Designing a minibinder against a Bacillales nucleotidyltransferase

How does a small helical protein hold on to a surface made largely of loops and studded with both kinds of charge? That is the problem at this site on a nucleotidyltransferase family protein from Bacillales. Prolines, leucines and aromatic rings offer places to pack, but they lie among polar groups that need new partners once water is displaced.

Here is the target: MEMKTESEITEIIKNDPWMMNILQVTAELGLPDCWVCAGFVRNKVWNHLHGRGREPMNDIDVVYYDTSDTDEETEKKIELQLLKSVPHAPWSVKNQARMHEVNGDEPYASTADAISKFPETATSVAVRMNDSQALQLLAPWGIKDLVNLEVRPTPHFKEMPPGYTVYEKRIQEKGWNKKWPMVKVFSRGGVLYD

And here is our starting binder: MLKDLKGLSPEELAVEYVEALAKLYRYFWGEEAEKQFLEKQKPRLPLRIELVKEARAGKVSSEDDYIEEIRSIYRAVSGEDSEDSYD

Folding the sequences together gives this model.
Amino acid sequence: MEMKTESEITEIIKNDPWMMNILQVTAELGLPDCWVCAGFVRNKVWNHLHGRGREPMNDIDVVYYDTSDTDEETEKKIELQLLKSVPHAPWSVKNQARMHEVNGDEPYASTADAISKFPETATSVAVRMNDSQALQLLAPWGIKDLVNLEVRPTPHFKEMPPGYTVYEKRIQEKGWNKKWPMVKVFSRGGVLYD
Amino acid sequence: MLKDLKGLSPEELAVEYVEALAKLYRYFWGEEAEKQFLEKQKPRLPLRIELVKEARAGKVSSEDDYIEEIRSIYRAVSGEDSEDSYD
């Protein structure tokens, strides 16, 4: 089984009613520059490439960008709204306009900018449902690593120590190559886990 | 096996719901999935407590629907269905 294109990714998501409900409920919030990101897309692609059906997600990462309201309590109110709609979903809502302080980065310019600075290129992906109910995919670094089952750091984490240290510790803790045996993990010295 | 859920505080009922979901994760995907789910849900408990309080106040869904979802999960993971349960 293989995958090469963004449309193949959106197609497997469109054929998953549970994921489509998550995207619909999220889109109805009307949040600015809002996406469902990271493991929501990555895990679906990797499960599909391993011939697996739906598996649990540890969180549903909803991210948006609103400089006019960076109060963390606003995020909690939005999480409560989502829990009222889908109480079994493990919602996580974060306004990327405040997350640079948490992450030790310079302020982000958009949700896409924040996503481009996630630790791995395969994690730097997101999806949303637009006003015409079509899916849009966001992949600041492309989908090549994701669809080839390869884990590499983003430039943000590759270029500056301790970024590589953070990346390597995160990957060790995640154990993705054990959960998804075809995944290869790379670091500065080549293949780190196989 | 089925607990008296109607007597629980909002705090206790929110914990019960998260524990039920964790058991569902374990049933389908094993102990590691259960552990990871619980770790991610622990900091979200205050929001889940607020959900219970709003349901109890009649602002969203009813508390009875929330409790019935917990019971349904416990029945599913125990191997019982609702027709075979006499408790």

All the structures are predictions, and every shift in binding is a computational model's assessment of them, not a measurement. Each candidate is made from the best design so far, which we call the template, and is compared with it.

1. We begin in the binder's second helix with Q41→R. Predicted binding is weaker. The glutamine rests against target P90, whereas with the longer, charged arginine the model cannot place the binder reliably, leaving us no new contacts to interpret.

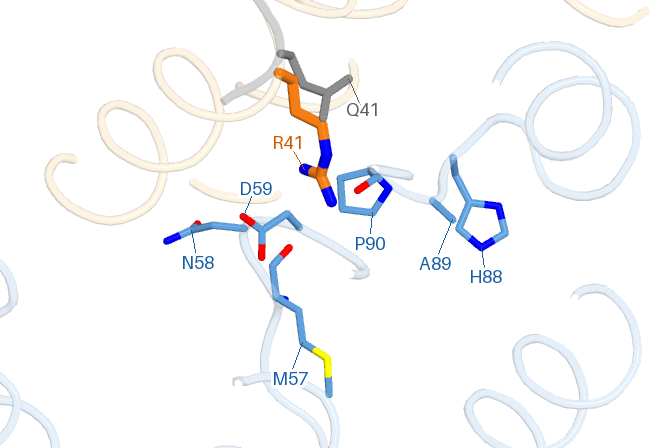
Q41→R, laid onto the template's pose near target N58, D59 and P90, with the old side chain gray, the new one orange and target residues blue. In every panel, a dashed line is a polar contact in that particular model; some don't hold up in repeat predictions, and the text doesn't count them.

2. At the same position, Q41→N also weakens predicted binding. Asparagine keeps the amide but is one carbon shorter, and again the pose is uncertain. Perhaps glutamine's particular reach suits the space beside target P90.

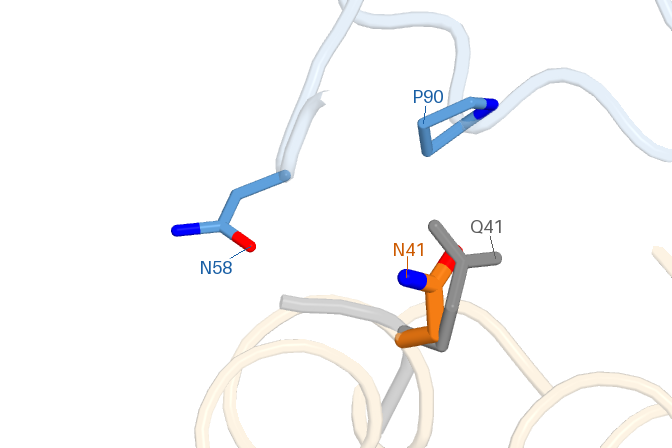
Q41→N beside target N58 and P90.

3. Now we go to the binder's last residue with D87→L, and predicted binding is stronger. The aspartate has no lasting partner, while leucine lies against target H88, plausibly because a ring offers a good surface for a nonpolar side chain. This becomes the template.

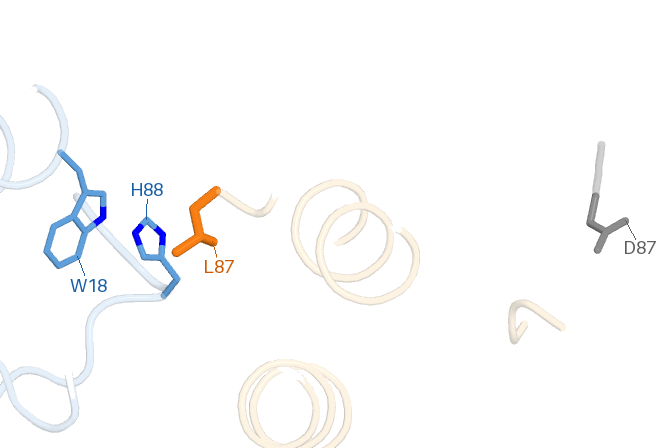
D87→L with target W18 and H88, the old binder laid onto the new pose.

4. This candidate combines Y25→V, L51→F, E69→D and L87→D. Predicted binding is much weaker. In the template, binder Y25 meets target P56, and binder L51 sits against target L80, L83 and K84. Both are resized, and the terminal leucine goes too. With no dependable pose, we cannot apportion the loss.

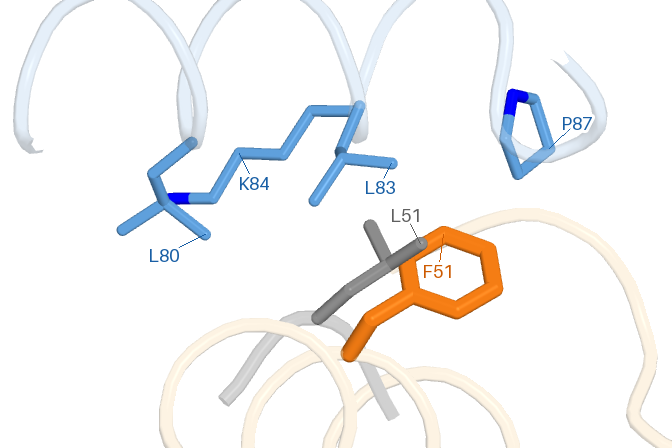
L51→F among target L80, L83, K84 and P87.

5. Together, F28→R, I49→V, E69→S and L87→N give weaker predicted binding. The new arginine approaches the like charge of target R54, the terminal packing on target H88 disappears, and binder Y17 loses its hydrogen bond to that histidine's backbone. Any of these could contribute.

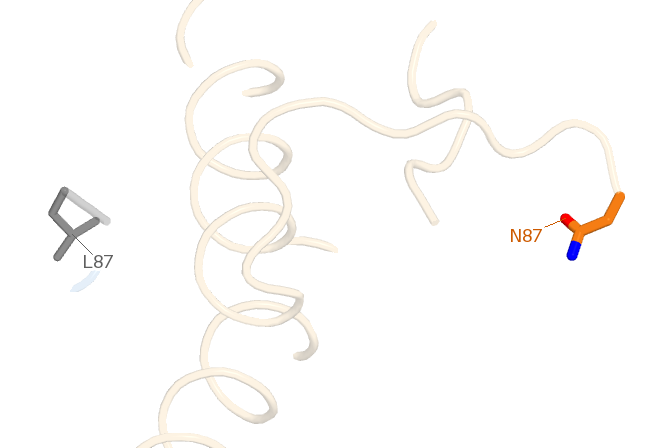
L87→N, the old binder laid onto the new pose, with no target residue near enough to draw.

6. Next come Q36→N, I49→V, V60→T and V77→A, and predicted binding is much stronger. In the binder's second helix, N36 grazes target N58. Loop residue T60 meets target K84 as valine did, and binder positions 49 and 77 have no steady partner. Elsewhere, binder Y86 settles against target H88. These modest differences hardly explain so large a gain, and no single change can claim it. All four enter the template.

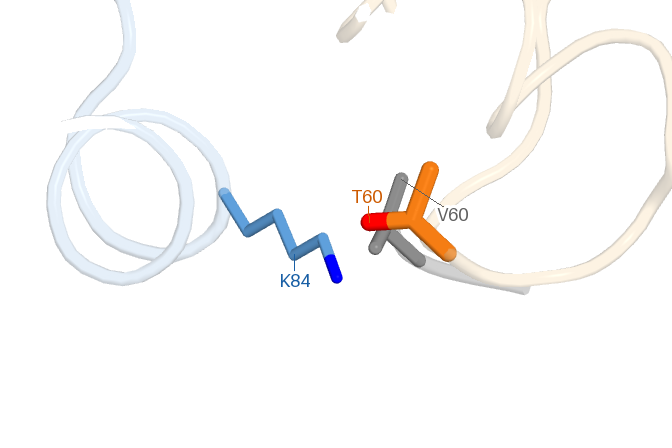
V60→T next to target K84.

7. With Y17→W, N36→T, F37→L and R44→Q, predicted binding becomes much weaker. The template's R44 forms a salt bridge with target E79 and hydrogen bonds to target S92 and the W91 backbone, while its Y17 holds target P87 and H88. Glutamine lacks arginine's charge and reach, and tryptophan lacks tyrosine's hydroxyl. Both are suspects, but no reliable pose emerges and neither change is isolated.

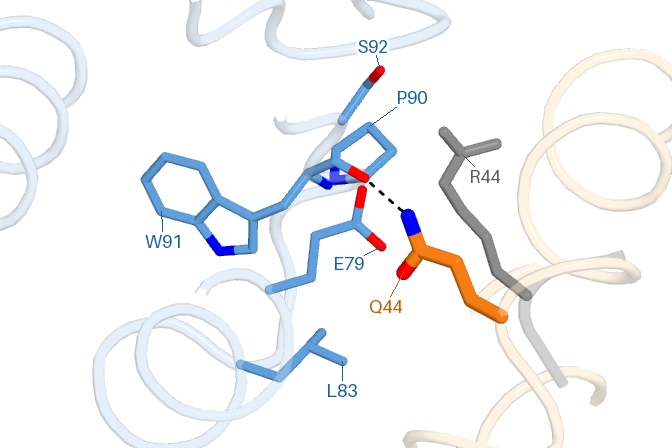
R44→Q with target E79, W91 and S92.

8. We return to Q41→R, now on the updated template. Predicted binding is much weaker. Yet where glutamine only brushes target N58 and P90, arginine packs against that proline, pairs with target D59 and hydrogen bonds to the target's W91 backbone. Binder R44, however, ends up near target K94. That repulsion, or the cost of stripping water from another charge, may outweigh the added contacts.

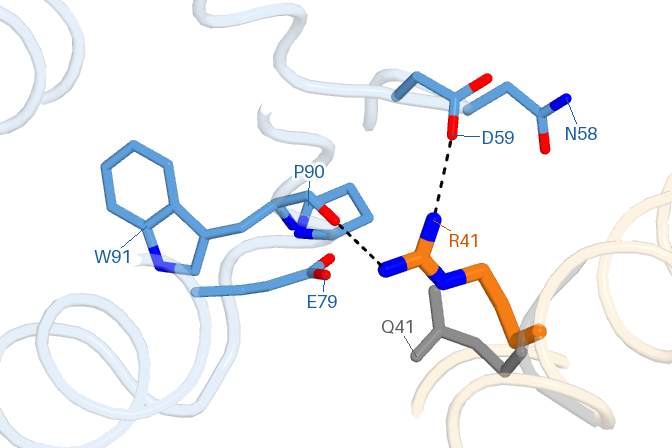
Q41→R amid target N58, D59, P90 and W91.

9. Pairing N36→Q with L87→N leaves predicted binding weaker. In this template, L87 lies against target P56 and makes a backbone hydrogen bond to target R54; asparagine keeps neither contact. Binder Q36 only skims target E173, and binder Y25 loses its hold on target M57. A loosened tail is one plausible cause, though the two changes are not separated.

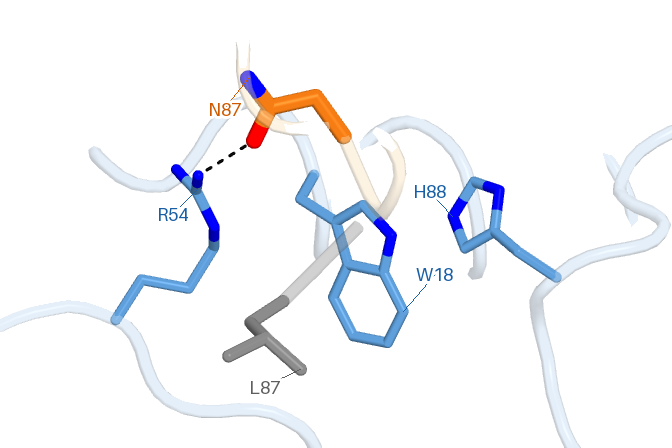
L87→N near target W18, R54 and H88, the old binder laid onto the new pose.

10. For Q41→V with L87→I, the model predicts much weaker binding. Isoleucine preserves the leucine's contacts, while valine gives up the light touch on target N58 and P90. Binder W29 gains packing on target K179, but binder R44 again nears target K94. The earlier single changes make position 41 the likelier cause, without proving it.

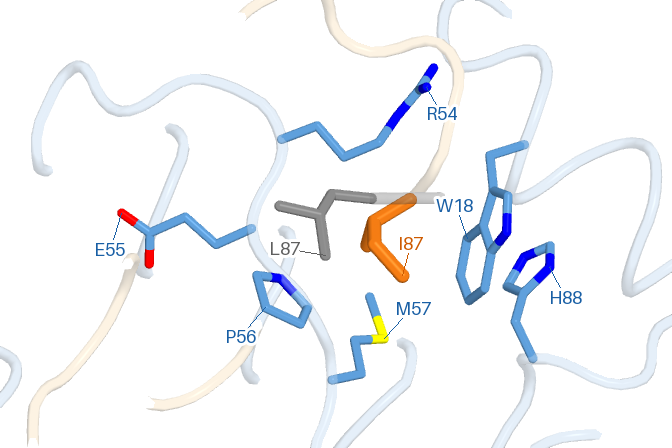
L87→I beside target R54, P56 and H88.

11. In the binder's tail, Y86→F leaves predicted binding about the same. Either ring lies against target H88, suggesting that the hydroxyl adds little. The template keeps its tyrosine.

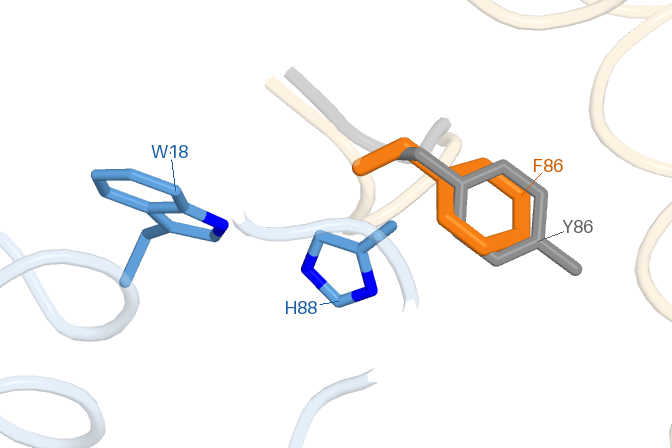
Y86→F with target W18 and H88.

12. We take L21→R in the first helix and I67→L in the third, and predicted binding is far weaker. Binder L21 normally meets target H88, while binder I67 has no regular target contact. The candidate has no trustworthy pose. Putting a charge into a packing position is a reasonable suspect, although the other change could disturb the binder's own fold.

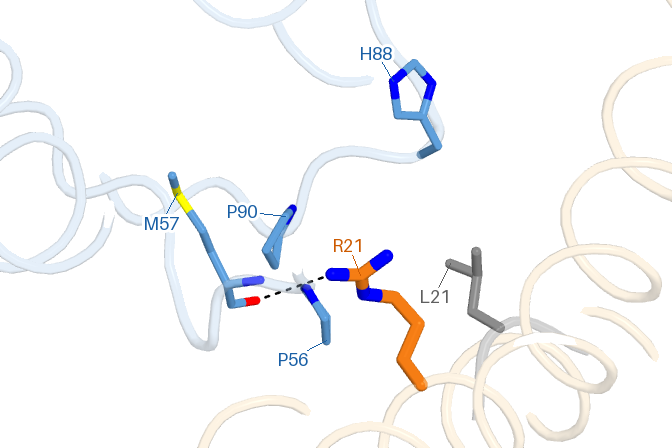
L21→R near target P56, M57, H88 and P90.

13. Back in the tail, Y86→K makes predicted binding weaker. Lysine abandons the packing against target H88 and scarcely reaches target W18. Given that phenylalanine is tolerated, the ring seems to be what matters.

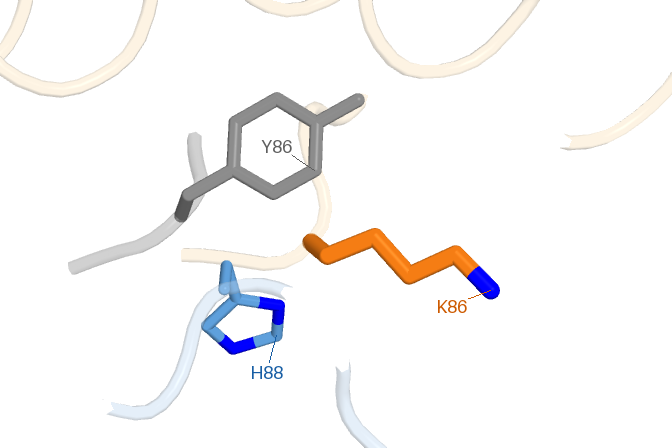
Y86→K beside target H88.

14. A single change in the third helix, E69→L, yields much weaker predicted binding. The glutamate only grazes target P87, yet with leucine the model finds no convincing placement. The contacts do not explain this result.

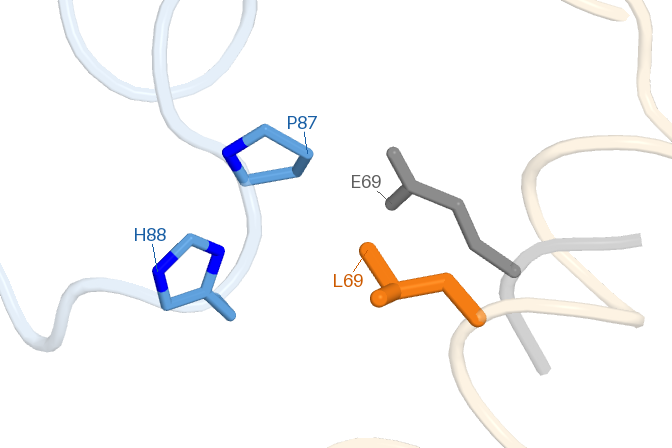
E69→L near target P87 and H88.

15. With Y86→T, predicted binding is weaker. The small, branched threonine loses target H88 and finds no steady replacement, and binder R44 moves close to target K94. This again fits a preference for an aromatic ring in the tail.

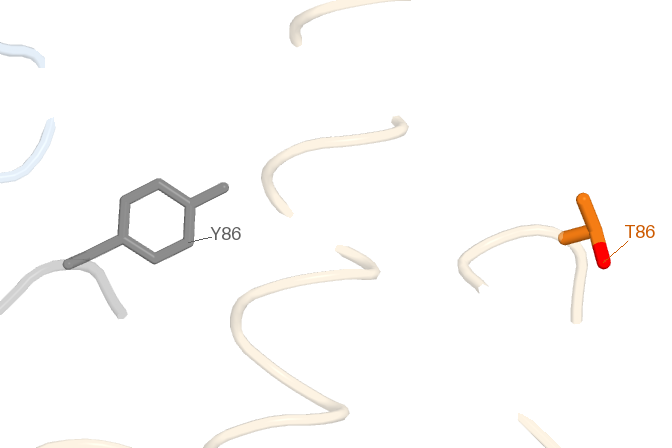
Y86→T, the old binder laid onto the new pose, with no target residue within drawing range.

16. Along the second helix we make R44→M, L47→N, L51→R and E54→P. Predicted binding is far weaker. These changes remove the binder's salt-bridge partners for target E79 and K84, and replace leucines that lie along the target helix with polar side chains. Proline may also distort the binder's helix. The pose is unresolved, so these remain possible causes that we cannot separate.

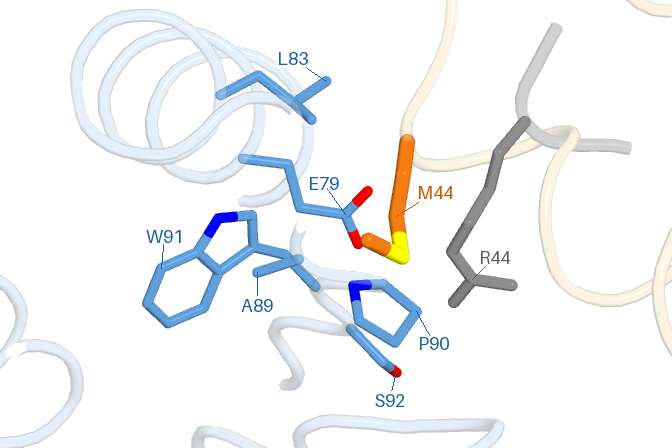
R44→M, laid onto the template's pose, with target E79, W91 and S92.

17. Combining F28→R in the first helix with A55→I in the second gives stronger predicted binding. Neither old residue has a steady target contact. The arginine just brushes target R54, the isoleucine finds no partner, and binder Y25 stops packing against target M57, so the contacts leave the gain unexplained. Candidate 5 also contains F28→R, a reminder that a group's outcome does not pass to each member. Both changes are kept.

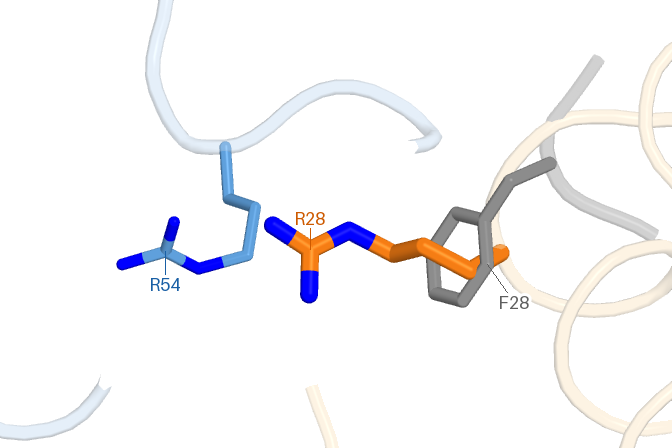
F28→R next to target R54.

Candidate 17 is the best overall, with a confidently modelled interface and much stronger predicted binding than the start. It carries F28→R, Q36→N, I49→V, A55→I, V60→T, V77→A and D87→L.

Its sequence is: MLKDLKGLSPEELAVEYVEALAKLYRYRWGEEAEKNFLEKQKPRLPLRVELVKEIRAGKTSSEDDYIEEIRSIYRAASGEDSEDSYL

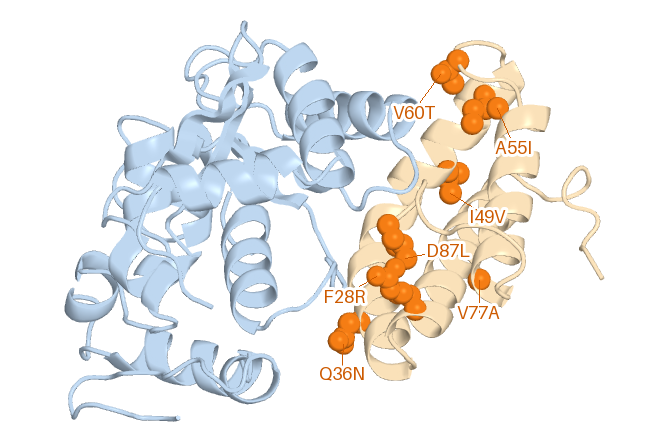
The final complex, with the target pale blue, the binder pale orange and side chains that differ from the start shown as orange spheres.

So what does this target want? The predictions favor aromatic and nonpolar side chains against its loops: binder Y17, L21 and Y86 around target H88, and binder Y25 and W29 on target P56, with hydrogen bonds to the nearby backbone. Along the target helix, they favor binder leucines 47 and 51. Complementary charges complete the interface, pairing binder K40, R44 and E54 with target D59, E79 and K84, respectively. Most of these roles are inferred from modelled contacts and grouped changes.

Single changes speak more directly. In the binder, the predictions favor an aromatic ring at 86, glutamine over arginine or asparagine at 41, glutamate over leucine at 69, and leucine over aspartate at 87, although that terminal residue has no steady contact in the final complex. They argue against putting charges in packing positions, against stripping out the salt bridges, and against assuming that a residue with little target contact is free to change.